Changes to a minibinder against a YbjN domain-containing protein

Our target is a YbjN domain-containing protein from an Alphaproteobacteria bacterium.

Target sequence: MVSRTEIVEKGLNPLDSVEEILSEQNWVFDRTDDDCLTVQVKGRTCNYRLFFIWQKNLSAMQFTCEYDMAVRSENMVLASSSLMDMNEESWMGHFEIARKTHIPAYRQTCLMKGYEFHECSAYFEDLIDISLAHCERFYPVFHLLSCMQPANSEHLSLALMETAGES

Starting binder sequence: MKFSEEEVEALRELLELLFEDEYEDGDEDDEDFIESEIDSFLDQLLSVDSFSELVRLIIKIANFLFFIS

Predicted starting complex, target first:
Amino acid sequence: MVSRTEIVEKGLNPLDSVEEILSEQNWVFDRTDDDCLTVQVKGRTCNYRLFFIWQKNLSAMQFTCEYDMAVRSENMVLASSSLMDMNEESWMGHFEIARKTHIPAYRQTCLMKGYEFHECSAYFEDLIDISLAHCERFYPVFHLLSCMQPANSEHLSLALMETAGES
Amino acid sequence: MKFSEEEVEALRELLELLFEDEYEDGDEDDEDFIESEIDSFLDQLLSVDSFSELVRLIIKIANFLFFIS
């Protein structure tokens, strides 16, 4: 690896590679500053919000894929147990639920040391595809945790989950 | 747990989401197999005794489908 420090030494920003991929695929993104890029993606199951945060001092890219839902407060204990089960089988990245918002997300931190700029494009394309696939895989879990009331066994509660009209 | 007809249909729809890539990528002969697998998993979901068991079983199904894909 002749050039593993070239990104850092040359002052290159791997978000420029992400931006190139998104532009080539005609995705809409917002480069909010030099170190942060956000994307709205319509998936099969829900709308996702992707965050790329470049940590220059760590040479690391922090990637987050947020679901468009919030786990019900009464389901947070079960949700925590469920996270353990989901993450145990995950070969890459992990799921978490934000403590303040209860929004579930998939997260992956990528160390960029030793990467040349042209290698980043393929890597981030795969990361996006893998992360969306993971999120789609577990959407039904977070959907249930967002909509179903554990103390309510009424038949209508699951139907209300489908309409997203439950409280 | 007892489920209404609406709840059974909603659970079937959730299962169909888990199999969606299989429908789009599979050949036509695989559609009967996929529908048979959905029916089998639905029967298991309808047999659970609690919401936590329902969630745990859905996680197992999702992991199974990922493992075989």
């Amino acid at each position: 690896m002749v050039s593993r420090t070239e990104i850092v030494e040359k002052g290159l920003n791997p978000l420029d590679s992400v931006e190139e991929i998104l532009s080539e695929q005609n995705w809409v993104f917002d480069r909010t500053d030099d170190d942060c890029l956000t994307v709205q993606v319509k998936g099969r199951t829900c709308n996702y919000r992707l965050f790329f945060i470049w940590q220059k001092n760590l040479s690391a890219m922090q990637f987050t894929c947020e679901y468009d839902m919030a786990v019900r407060s009464e389901n947070m204990v079960l949700a925590s147990s469920s996270l353990m089960d989901m993450n145990e089988e995950s070969w890459m990245g992990h799921f978490e639920i934000a403590r303040k918002t209860h929004i579930p997300a998939y997260r992956q931190t990528c160390l960029m040391k030793g990467y040349e700029f042209h290698e980043c494009s393929a890597y981030f394309e795969d990361l996006i595809d893998i992360s969306l696939a993971h999120c789609e895989r577990f959407y039904p879990v977070f959907h249930l945790l967002s909509c179903m009331q554990p103390a309510n066994s009424e038949h209508l509660s699951l139907a209300l989950m489908e309409t997203a009209g439950e409280s | 747990m007892k489920f209404s007809e609406e709840e059974v249909e909603a659970l079937r729809e959730l299962l169909e989401l888990l199999f969606e890539d299989e429908y789009e990528d599979g050949d036509e002969d695989d559609e009967d197999f996929i529908e048979s697998e959905i029916d089998s998993f639905l029967d298991q979901l309808l047999s659970v005794d609690s919401f936590s068991e329902l969630v745990r079983l859905i996680i197992k199904i999702a992991n199974f489908l990922f493992f075989i894909s």

Every structure and effect on binding here is computed, and none has been tested by experiment.

1. When introduced into this binder, F3L/E7L is predicted to impair binding. Binder position 3 has no lasting contact either way, while Leu7, unlike the glutamate it replaces, reaches the target's Ser157 and Met161. But the binder shifts: its Leu14 leaves target Pro140 and Leu144, and its Leu17 leaves target Thr45. The new contacts apparently fail to repay those losses, so the starting design is still the current lead.

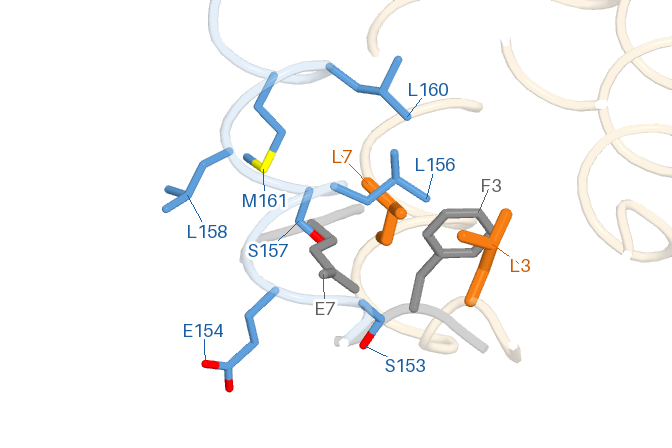
F3L/E7L near target Ser157 and Met161, with old side chains gray, new ones orange and target residues blue. Only one of the repeated predictions is pictured each time, with dashes for its possible hydrogen bonds; some don't hold up in repeat predictions, and the text doesn't count them.

2. If we introduce F51L, what we expect to see is steady binding. In the binder's third helix, the smaller leucine keeps phenylalanine's contacts with target Leu78, Met148 and Pro150, but loses Leu144. The aromatic ring seems dispensable, though we keep the current lead.

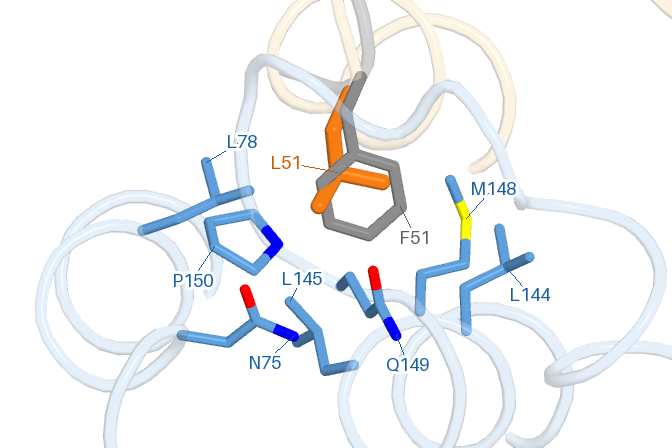
F51L among target Leu78, Leu144, Met148 and Pro150.

3. For L17R/E20D/V55E, the model expects binding to fall sharply. In the current lead, binder Leu17 rests against target Thr45 and Tyr139, binder Glu20 pairs with target Arg44, and binder Val55 meets target Leu78. The variant cannot be placed reliably, so we have no new contacts to read. Putting charges at hydrophobic contacts is a plausible cause, but we cannot single out any change, and we keep none.

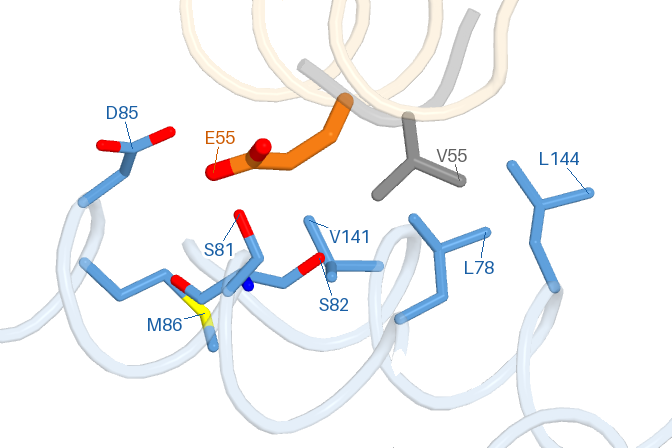
V55E with target Leu78, Val141 and Leu144.

4. Next, D21I/F51L: a probable improvement in modeled binding. In the binder's first helix, position 21 trades a salt bridge to target Arg44 for packing against target Glu136. Binder Glu20 also loses its salt bridge to that arginine, making a backbone hydrogen bond instead. Binder Leu51 behaves as before, and since F51L alone is neutral, D21I likely supplies the gain. This variant becomes the current lead.

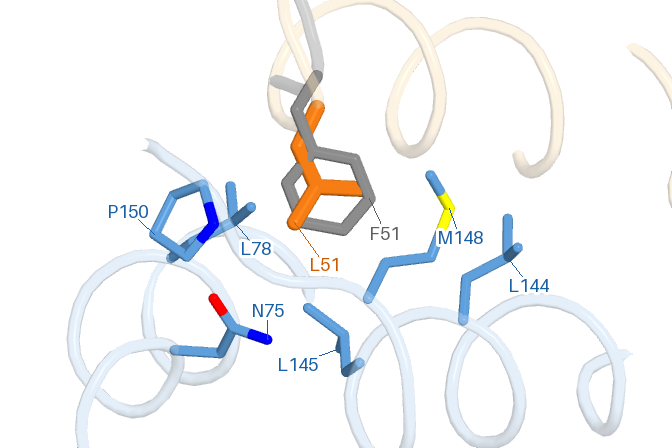
F51L beside target Leu78, Met148 and Pro150.

5. In this binder, V55I has no appreciable effect on predicted binding. Binder Val55 touches target Leu145, and the larger isoleucine adds Val141 and Leu144. Meanwhile binder Leu51 loses target Pro150, which may cancel the benefit. We stay with valine.

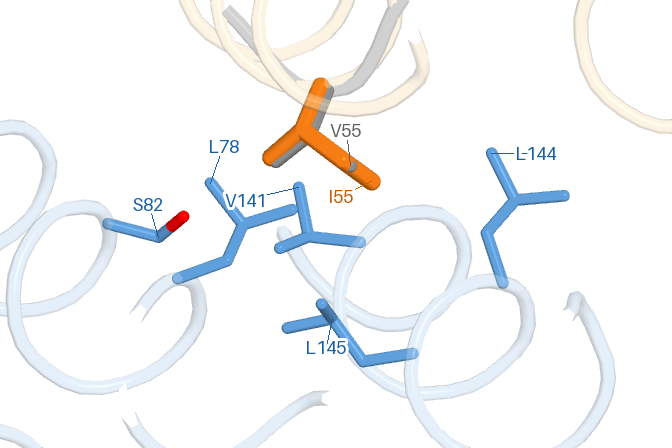
V55I facing target Val141, Leu144 and Leu145.

6. If we introduce E7Y, what we expect is looser binding. Binder Glu7 only grazes target Met148, whereas tyrosine lies against target Leu156, Ser157 and Leu160, and binder Leu14 loses target His143. As in the first variant, reaching this stretch of the target seems to come at that leucine's expense. Glutamate stays.

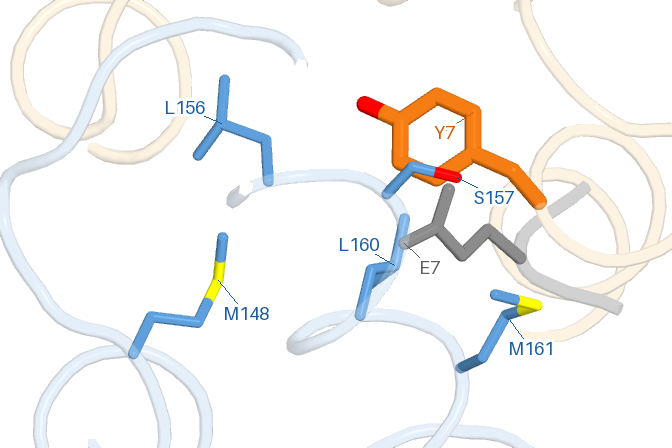
E7Y near target Met148, Leu156, Ser157 and Leu160.

7. For I59V, the model expects binding to fall. Binder Ile59 spans target Ser82, Asp85, Met86 and Val141, while valine, one carbon smaller, retains only Asp85 and Met86. Binder Ser52 and Val55 lose contacts too, suggesting that isoleucine's reach helps seat the third helix. We keep it.

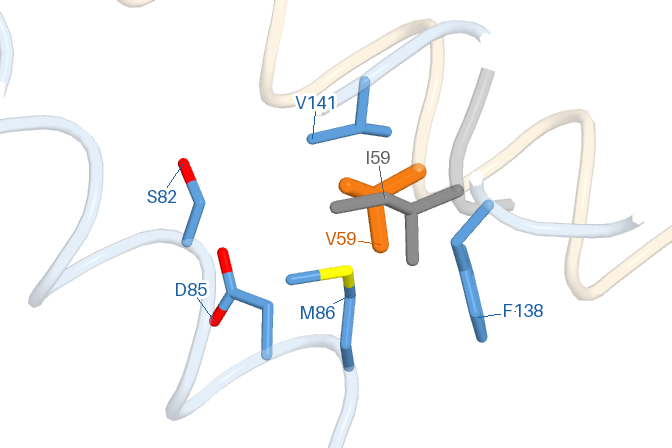
I59V with target Ser82, Asp85, Met86 and Val141.

8. Now L18V/E20Q: a probable impairment, by prediction. Binder position 18 still meets target Pro140, but binder Gln20 merely brushes target Arg44, without the backbone hydrogen bond. That loss could matter, as could valine's shorter reach and lower preference for helices. We cannot separate these, and the current lead stands.

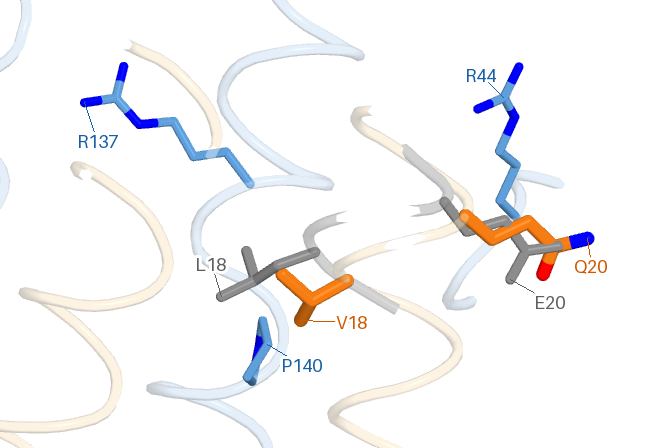
L18V/E20Q near target Arg44, Arg137 and Pro140.

9. When introduced into this binder, A10M is predicted to improve binding. Binder Ala10, in the first helix, has no stable partner, while methionine reaches target His143, Cys147 and Met148. Backbone hydrogen bonds also appear between binder Leu51 and Ser52 and target Glu154. The long, flexible side chain probably extends the hydrophobic interface, and we carry it forward.

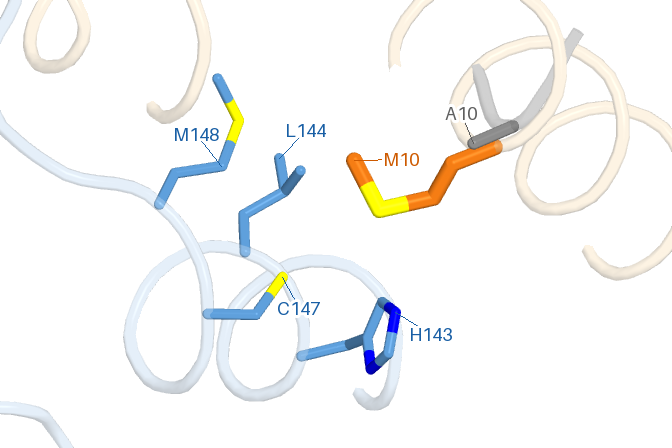
A10M beside target His143, Cys147 and Met148.

10. With L51M/S52N/F66M, what we expect to see is looser binding. Each position keeps its packing partners, but binder residues 51 and 52 lose their hydrogen bonds to target Glu154. Binder Met10, Val55 and Ile58 each lose some packing as well, and a new salt bridge from binder Arg56 to target Asp85 apparently cannot compensate. We leave all three changes behind.

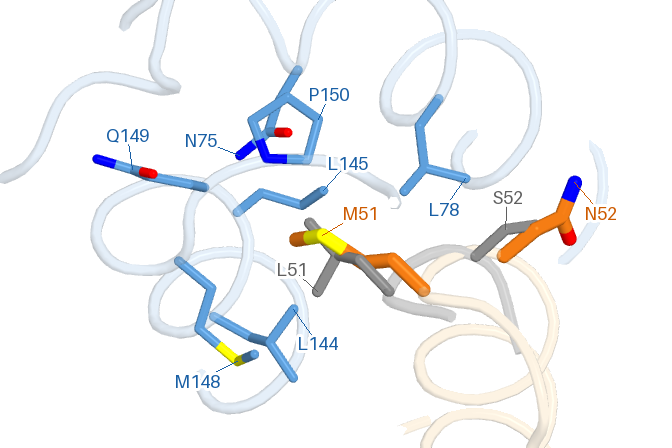
L51M/S52N near target Leu78, Met148 and Pro150.

11. For L14I/I21N, the model expects binding to fall. At binder position 14, isoleucine holds target Pro140 and Leu144 but gives up Tyr139 and His143. Binder Asn21 still lies against target Glu136 and adds hydrogen bonds to its backbone and to target Arg44, while the bonds to target Glu154 disappear. Lost packing may outweigh the new polar contacts, though either change could be responsible. Neither is kept.

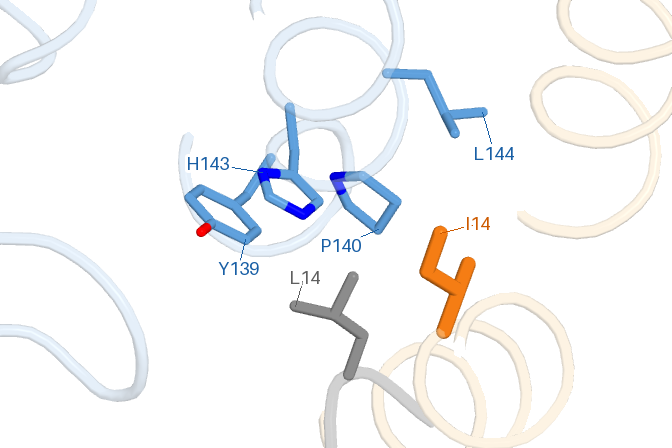
L14I among target Tyr139, Pro140, His143 and Leu144.

12. Next, R56K/I58M/F66A: a probable improvement in computed binding. Binder Ile58 meets only target Pro140, while methionine adds Val141 and Leu144. Binder Lys56 skims target Asp85 just as arginine does, and binder Ala66 still meets target Arg137 without the ring. Binder Leu18, Ile21 and Asn63 gain contacts too. Fuller packing is a plausible explanation, but the credit belongs to the three changes together, and this variant becomes the current lead.

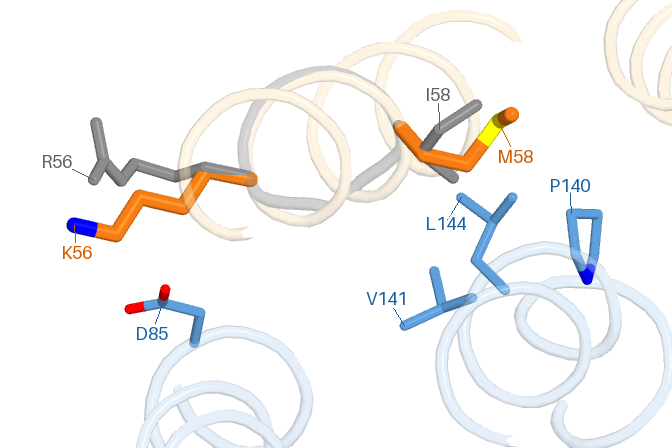
R56K/I58M with target Asp85, Pro140, Val141 and Leu144.

13. Introduced into this binder, K56H is predicted to leave binding about the same. Lysine and histidine both make only glancing contact with target Asp85, so this binder position seems to contribute little. We retain lysine.

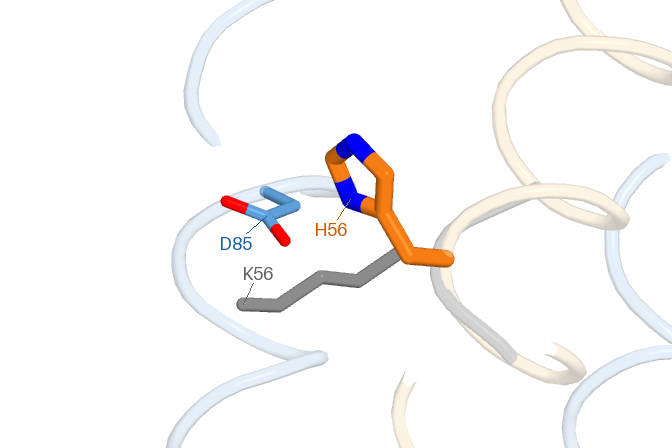
K56H beside target Asp85.

14. If we introduce S50D, we expect steady binding. Binder Ser50, in the loop before the third helix, is just within reach of target Glu154, and aspartate has no lasting contact. There seems to be little to lose here, and serine stays.

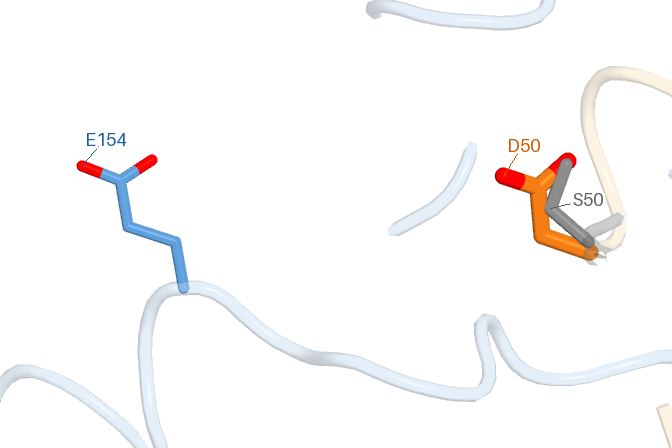
S50D near target Glu154.

15. For L51M alone, the model expects binding to hold. Methionine keeps target Leu78, Met148 and Pro150 and adds Leu144 and Leu145, but binder Met10, Ser52 and Ile59 lose contacts, perhaps an even trade. This hints that the decline in variant 10 involves its other changes or their combination. We keep leucine.

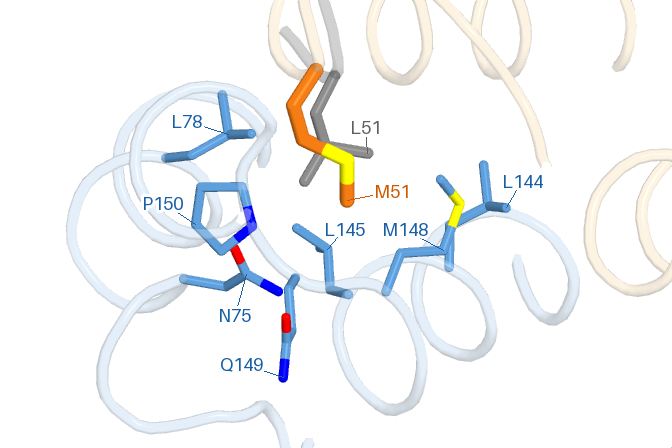
L51M among target Leu78, Leu144, Leu145, Met148 and Pro150.

16. Now S52E/I68L: a probable wash for predicted binding. Binder position 52 touches target Leu78 as either serine or glutamate, and binder position 68 has no stable contact either way. Binder Glu22 picks up target Arg137 without evident benefit, so the current lead stands.

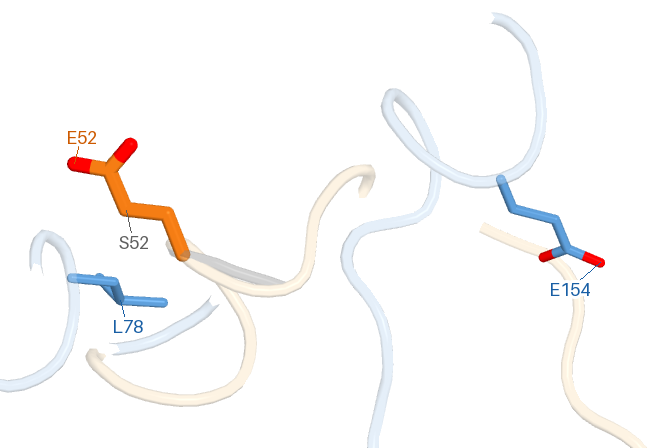
S52E near target Leu78 and Glu154.

The best design overall is variant 12, which carries A10M/D21I/F51L/R56K/I58M/F66A. Its interface is modeled with confidence, and it is predicted to bind far better than the starting design.

Final binder sequence: MKFSEEEVEMLRELLELLFEIEYEDGDEDDEDFIESEIDSFLDQLLSVDSLSELVKLMIKIANFLAFIS

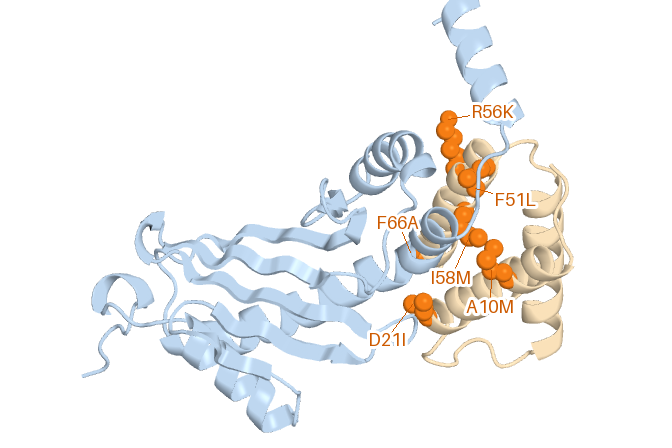
The whole final complex, with the target pale blue, the binder pale orange and side chains that differ from the start as orange spheres.

So what does this target want? The predictions favor hydrophobic side chains from the binder's first and third helices, covering the target from Tyr139 to Met148 and across to Leu78 and Met86. On the first helix, they favor methionine at position 10 and isoleucine at 21, even at the cost of salt bridges to target Arg44. They also support keeping binder Leu14, Leu17, Leu18 and Glu20, although these are only ever changed alongside other residues.

On the binder's third helix, the predictions favor isoleucine over valine at 59, and Met58 in company with Lys56 and Ala66. Position 51 accepts phenylalanine, leucine or methionine, position 55 accepts valine or isoleucine, and positions 50, 52, 56 and 68 tolerate some variation.

The predictions disfavor large hydrophobic residues at binder position 7 and, less specifically, charges in place of the hydrophobic residues at 17 and 55. Above all, they favor added packing that leaves the existing hydrophobic contacts in place.